# Substitutions in a minibinder against an FhuF-like protein

The target is the ferric iron reductase FhuF-like transporter from Actinoplanes.

Target sequence: MDELLAAVRRAFGAGRLPGLEPGLIVHDESGWIPATALTGGDVTLLQAAARRRWDARPHVAAALMWKAYSYWLSLPAAFGWVAGRRVLHVTASQVLVRLDAPDAPVRIGVRPGTPFTEGDPLALRSVLLDHHVTPLLDAFQREIRINRRPLLGSLAAGLAHATRHAVRAVPGATTADIDILLKALDLHDLISWEDGHLRRRTCCLAFTLPEPKICTDCCYRPQPS

Starting binder: MRFYIDQLRKILDENKDKPLTPEDRLEAEDIIAHIDFLLPFFTPEEKKEIKELYKRFKEKINS

Structure prediction before any mutation:
Amino acid sequence: MDELLAAVRRAFGAGRLPGLEPGLIVHDESGWIPATALTGGDVTLLQAAARRRWDARPHVAAALMWKAYSYWLSLPAAFGWVAGRRVLHVTASQVLVRLDAPDAPVRIGVRPGTPFTEGDPLALRSVLLDHHVTPLLDAFQREIRINRRPLLGSLAAGLAHATRHAVRAVPGATTADIDILLKALDLHDLISWEDGHLRRRTCCLAFTLPEPKICTDCCYRPQPS
Amino acid sequence: MRFYIDQLRKILDENKDKPLTPEDRLEAEDIIAHIDFLLPFFTPEEKKEIKELYKRFKEKINS
């Protein structure tokens, strides 16, 4: 855990990460929701929190909450892998969620004793995807009319951005780690690269045009070619 | 969240009187892509700062 937290501090400095519990481990679970409550069937808690935060149509609010959730969930997993080739066991059984944080749509923490062990990227697939993200996506789609592929695209983009940031903070790490993680989770086809950057083509075109284009939903859902 | 805003500002401030190097431009573009991904999660005040920094970046690369 200390190696992961040190990498986060190198990457973000003294700045607070509003979507993560400081130190990551939740010592007082009062006010926290176990992620198993969400994967076990009642995503209305997520939807209600999303609609309170974004005055948007239900499927838009759900997509934004999913984007926030998946980004903050995947960020510590990416940092653990990049910094030390360790798998943070962010299964739904180990993760706690806070939906009332004033500065983030969601805050992620883990139970004391959450495993953080050496492993390969397929172990991360089992923990993050099979035992957390997939059950949560299933629960989301039962309650909300929304396509799975754009939600997986948000996970892929969020993981890519988080891993890219981690690579900058870890001496000797390379952008190859981004591809390794995306391939292990079978998300690599949801990401396109141009000139070594995930969104350079779109962002460069948007910012160089006389009328800059800021795509809210498009930026959150990478389009497969 | 302030980290990304502060890093983009730092790049622009450090190069206020000179063109961006290719390396600084690539870094700024990568930060902008990350900010765009996170855009709905910034406060209105932070979004206003982002718009101003994007304007500065656009002017810098078009000079």

Every structure and binding outcome here comes from computation, with nothing measured experimentally.

## Around target H165 and R168

The first mutant, Q7H+L26E+H34S, is predicted to bind worse than the starting binder, which is the initial reference. On binder helix 2, H34 hydrogen bonds to target Y71 and rests against H161, while the smaller serine bonds to target H165 instead. The new H7 and E26 only graze the target, and the binder shifts position. No single substitution can be blamed.

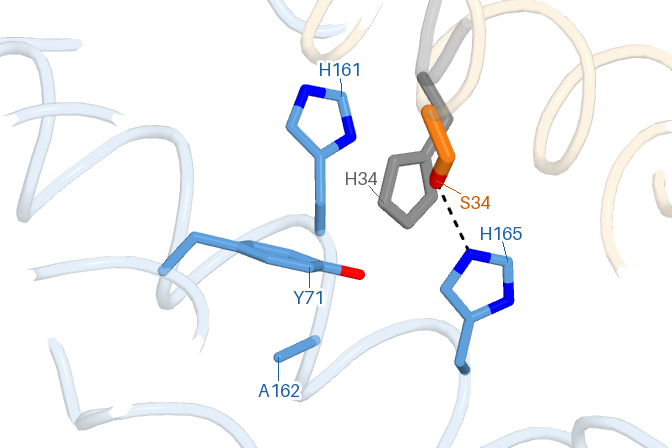
H34S beside target Y71, H161 and H165, with the old side chain in gray, the new one in orange and target residues in blue. These views use one predicted model apiece and draw its polar contacts as dashes; a bond that most other predictions lack is treated as absent in the text.

Q7H+I31D is predicted to bind far better and becomes the reference. Neither Q7 on helix 1 nor I31 on helix 2 has a steady target contact, and their replacements only brush target R168. The binder resettles, its M1 reaching target F12 and L17 and its E29 hydrogen bonding to target H197. An aspartate near an arginine may be electrostatically favorable, but such faint direct contacts do not explain so large a gain.

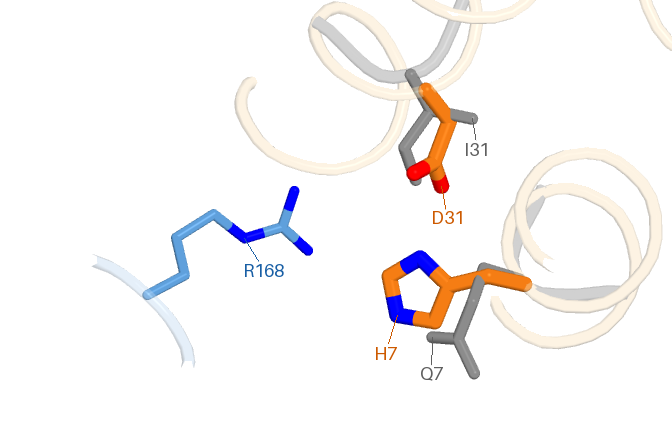
Q7H and I31D with target R168.

## Helix 2 and the surface around target K67

L26E+F41L is expected to be a far weaker binder than the new reference. Binder L26 lies at the fringe, near target D195 and H197, whereas F41 nestles among target W54, K67, A68 and P105. Leucine may fill that largely nonpolar site less well than a flat ring. However, the mutant cannot be placed reliably, so its contacts are unknown, and L26E may contribute.

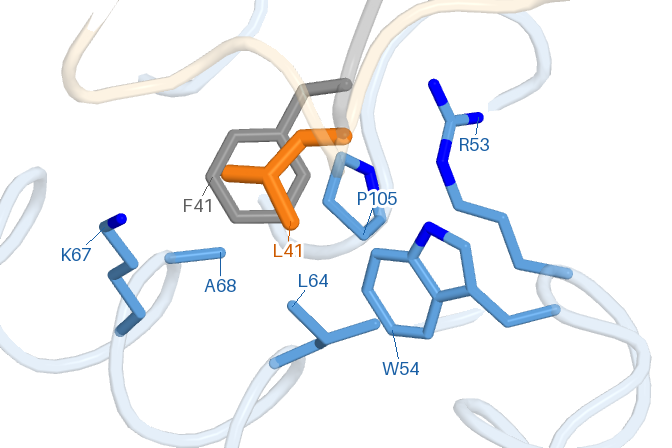
F41L among target W54, K67, A68 and P105.

D30Y+F41W is predicted to be severely damaging. Tyrosine removes the charge behind binder D30's salt bridge to target R164, and tryptophan may be too bulky for the F41 site. With no dependable model of the complex, both explanations remain inferences.

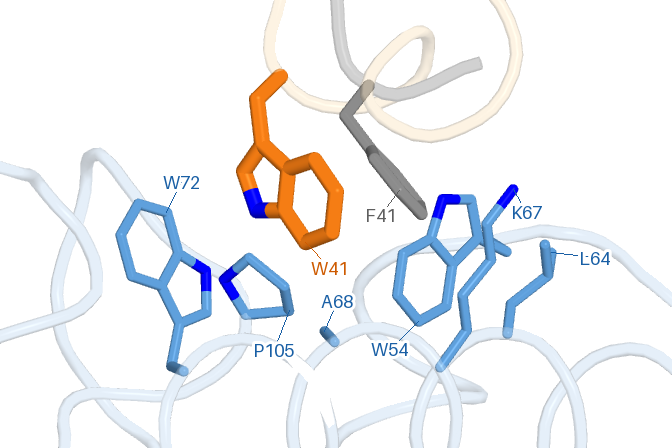
F41W with target W54, L64, K67 and P105.

With D30E+F37W+L39M, the design is predicted to bind far worse. Binder F37 lies against target K67, Y71, A157, G158 and H161. Tryptophan keeps the backbone hydrogen bond to target K67 but leaves Y71 and reaches S154 and R200, as the binder shifts. Binder E30 forms its salt bridge with target R168 instead of R164, and M39 meets target K213. The added contacts bring no net benefit, perhaps because the larger ring fits poorly against the target helix at A157 and G158.

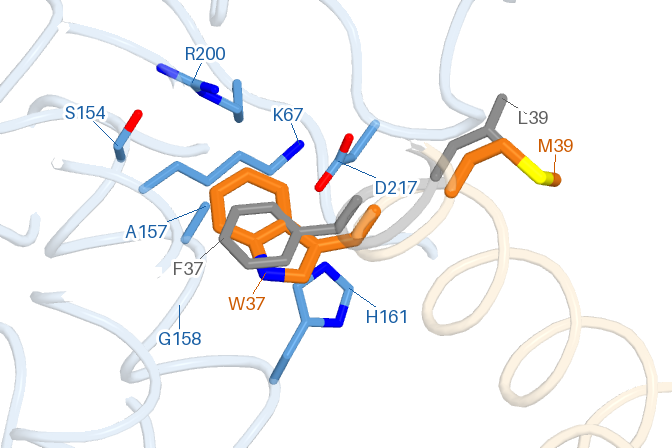
F37W and L39M, with target K67, S154, G158, H161 and R200.

## Helix 1 at target F12

F3H+Y4F is expected to give a weaker binder. In the reference, both rings touch target F12 and H165, and the Y4 hydroxyl can supply the hydrogen bond seen with H165. In the mutant, H3 bonds to the backbone of target F12, and F4 sits against target F12 and W72. Both leave H165, and binder M1 trades its partners for target P18. A more polar residue at position 3 may suit this greasy patch less well, though its effect is not isolated.

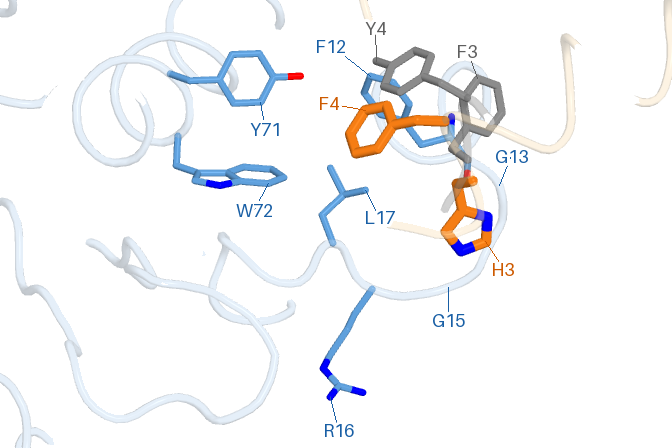
F3H and Y4F near target F12, L17 and W72.

## The middle of the interface and its rim

F37Y+L38D+L39F is predicted to bind much worse, and no reliable bound arrangement emerges. Tyrosine adds a hydroxyl in the close quarters around binder F37, while aspartate puts a charge where L38 leans on target Y71. Either could be costly to bury. Binder L39 only skims target F207 in the reference.

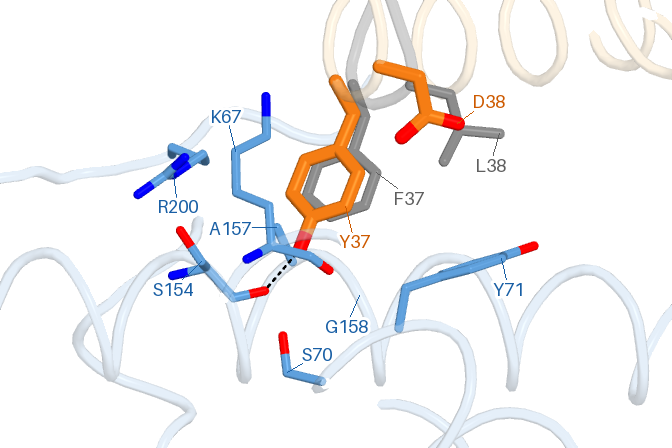
F37Y and L38D with target K67, Y71, A157 and G158.

F3A+F37I+F41L is likewise predicted to be highly damaging. It removes the binder rings that face target F12, H161 and W54, respectively, and leaves no trustworthy complex. All the replacements are nonpolar, which suggests that hydrophobicity without the matching size and shape is insufficient.

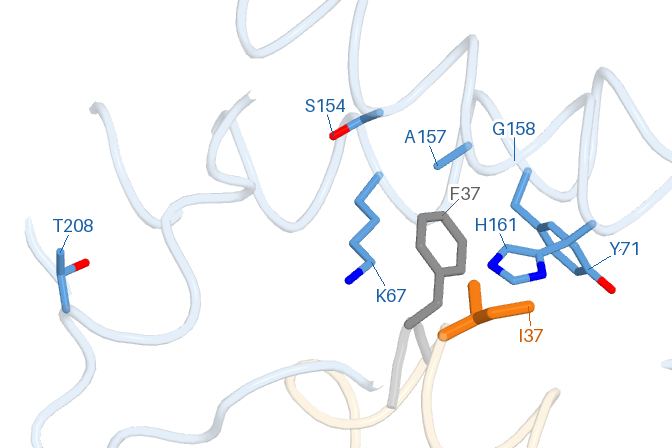
F37I beside target K67, Y71, G158 and H161.

L26F+D36E is predicted to bind worse. On helix 2, F26 makes fuller contact than leucine does, lying against target R164, G196 and H197. Binder D36 has no steady partner, and E36 just reaches target L209. These contacts do not explain the decline.

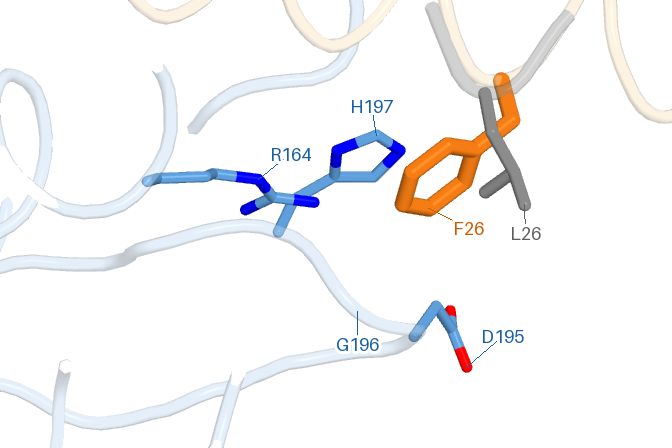
L26F with target R164, G196 and H197.

E27F+E29M+Y54A is expected to be a much weaker binder. F27 and M29 stay beside target R168 and H197, but lose the salt bridge and hydrogen bond that the glutamates make there. On helix 3, A54 touches target F207, where Y54 has no steady contact, and the binder moves. Losing the polar pairings is a plausible cost, although removing Y54 could also disturb the binder's own fold.

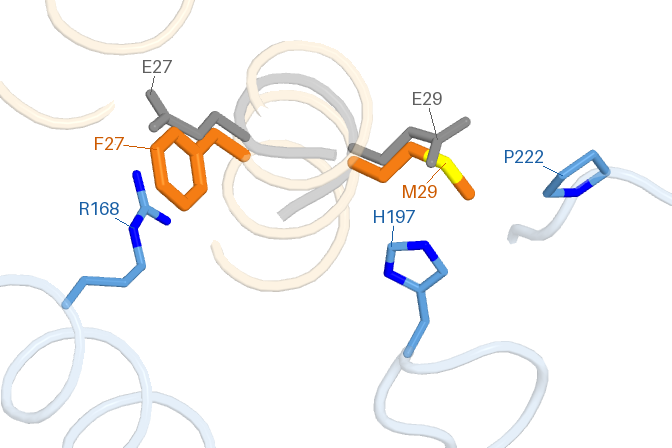
E27F and E29M with target R168 and H197.

M1Y+H34T+F37R is predicted to bind far worse, with no credible placement on the target. It alters binder M1, which touches target F12, L17 and W72, and H34, which bonds to target Y71. It also puts a positive charge at position 37, where repulsion from target K67 may compound the loss of the ring.

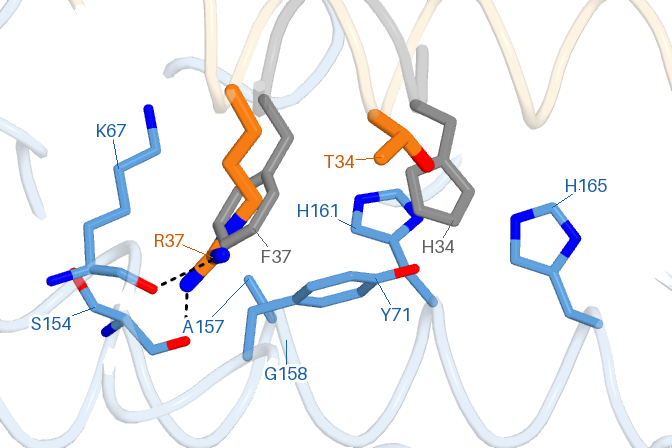
F37R and H34T near target K67, Y71, H161 and H165.

F3I+D31L+F37D is also predicted to be very damaging. Aspartate at 37 could in principle pair with target K67, but it cannot cover the surface that phenylalanine does. The binder also gives up its F3 ring and the acid near target R168. The complex is too uncertain to show new contacts.

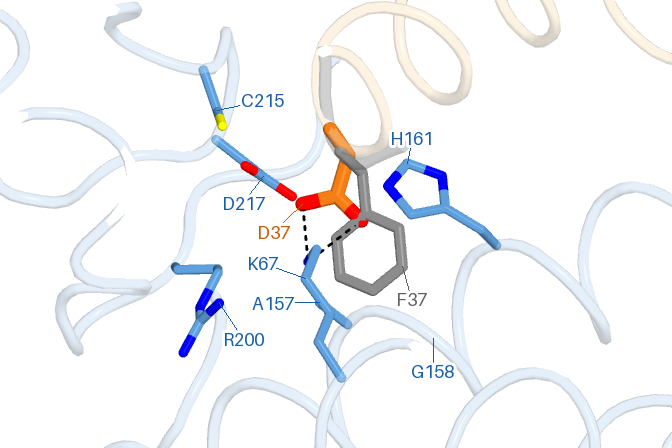
F37D with target K67, A157, G158 and H161.

## Across both helices, from target F12 to K67

Y4L+H34S+P40Q is predicted to bind better and takes over as the reference. Binder P40 touches target L64, and glutamine keeps that contact while adding a hydrogen bond to target K67. L4 stays on target F12 but loses the bond to H165, which binder S34 now makes in place of H34's bond to target Y71. As the binder shifts, its F3 leaves target H165 for L17, P18 and W72. H34S also appears in the unfavorable first mutant, so either its effect depends on context or the accompanying substitutions decide the outcome.

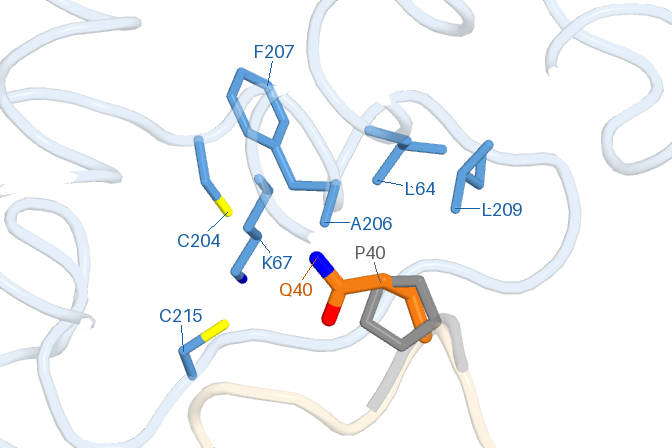
P40Q beside target L64 and K67.

Against this reference, F3W+L4Y+D36A is expected to be a far weaker binder. W3 keeps target F12 but lies toward H165 and R168, away from the L17, P18 and W72 patch, while Y4 regains contact with target H165. Alanine removes the hydrogen bond that binder D36 now makes to target T216. An oversized ring at position 3 and that lost bond may both matter, and new polar contacts elsewhere do not compensate.

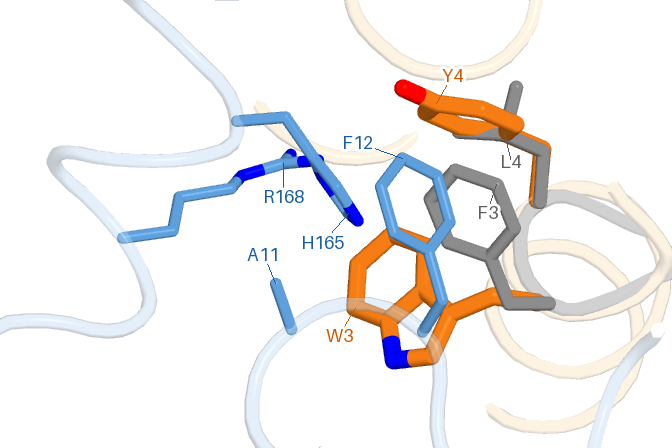
F3W and L4Y with target F12, H165 and R168, the old binder overlaid on the new pose.

S34E+F37W+L38D is predicted to bind much worse. Binder E34 gains a hydrogen bond to target Y71 and a salt bridge to R164 while still bonding to H165. Yet W37 loses target H161 and again reaches S154 and R200, and D38 gives up leucine's contact with target Y71. The extra polar bonds apparently cannot offset disturbed packing in the middle of the interface.

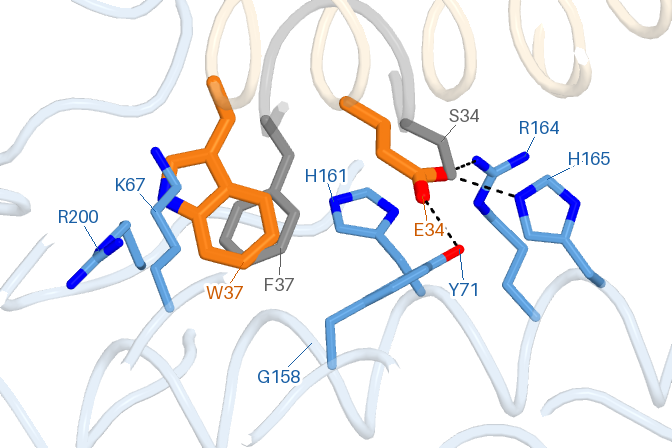
F37W and S34E with target K67, Y71, R164, H165 and R200.

## What the target wants from a binder

The best design carries Q7H+I31D and Y4L+H34S+P40Q. It is predicted to bind far better than the start, and its interface is modelled with confidence.

Final binder: MRFLIDHLRKILDENKDKPLTPEDRLEAEDDIASIDFLLQFFTPEEKKEIKELYKRFKEKINS

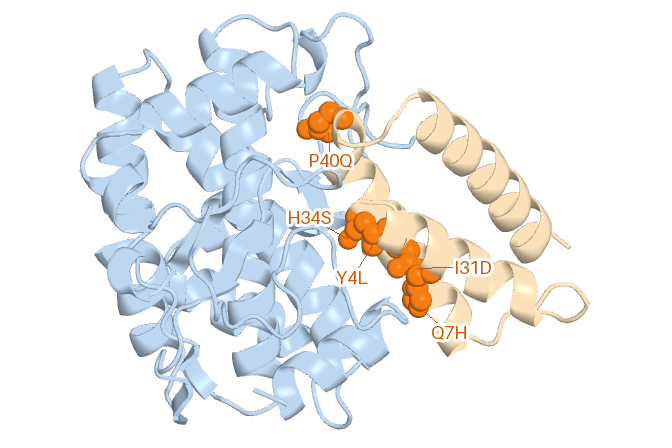
The final complex, with the target in pale blue, the binder in pale orange and side chains that differ from the start as orange spheres.

The predictions favor phenylalanine at three binder positions: F3 against target F12, L17, P18 and W72; F37 against target K67, A157, G158 and H161; and F41 against target W54, L64, K67, A68 and P105. Beside them, nonpolar L38 covers target Y71. Every mutant that changes one of these is predicted to bind worse, though always with other substitutions present.

Around this core, the models favor polar side chains: acids at binder positions 27, 30 and 31 near the target's R164 and R168, and hydrogen bonds from S34, D36 and Q40 to target H165, T216 and K67, respectively. The retained substitutions arrive in groups, so none earns individual credit.

The predictions argue against enlarging or shrinking the three phenylalanines, placing charge at 37 or 38, and replacing the rim's acids with nonpolar residues, even where a substitution adds contacts.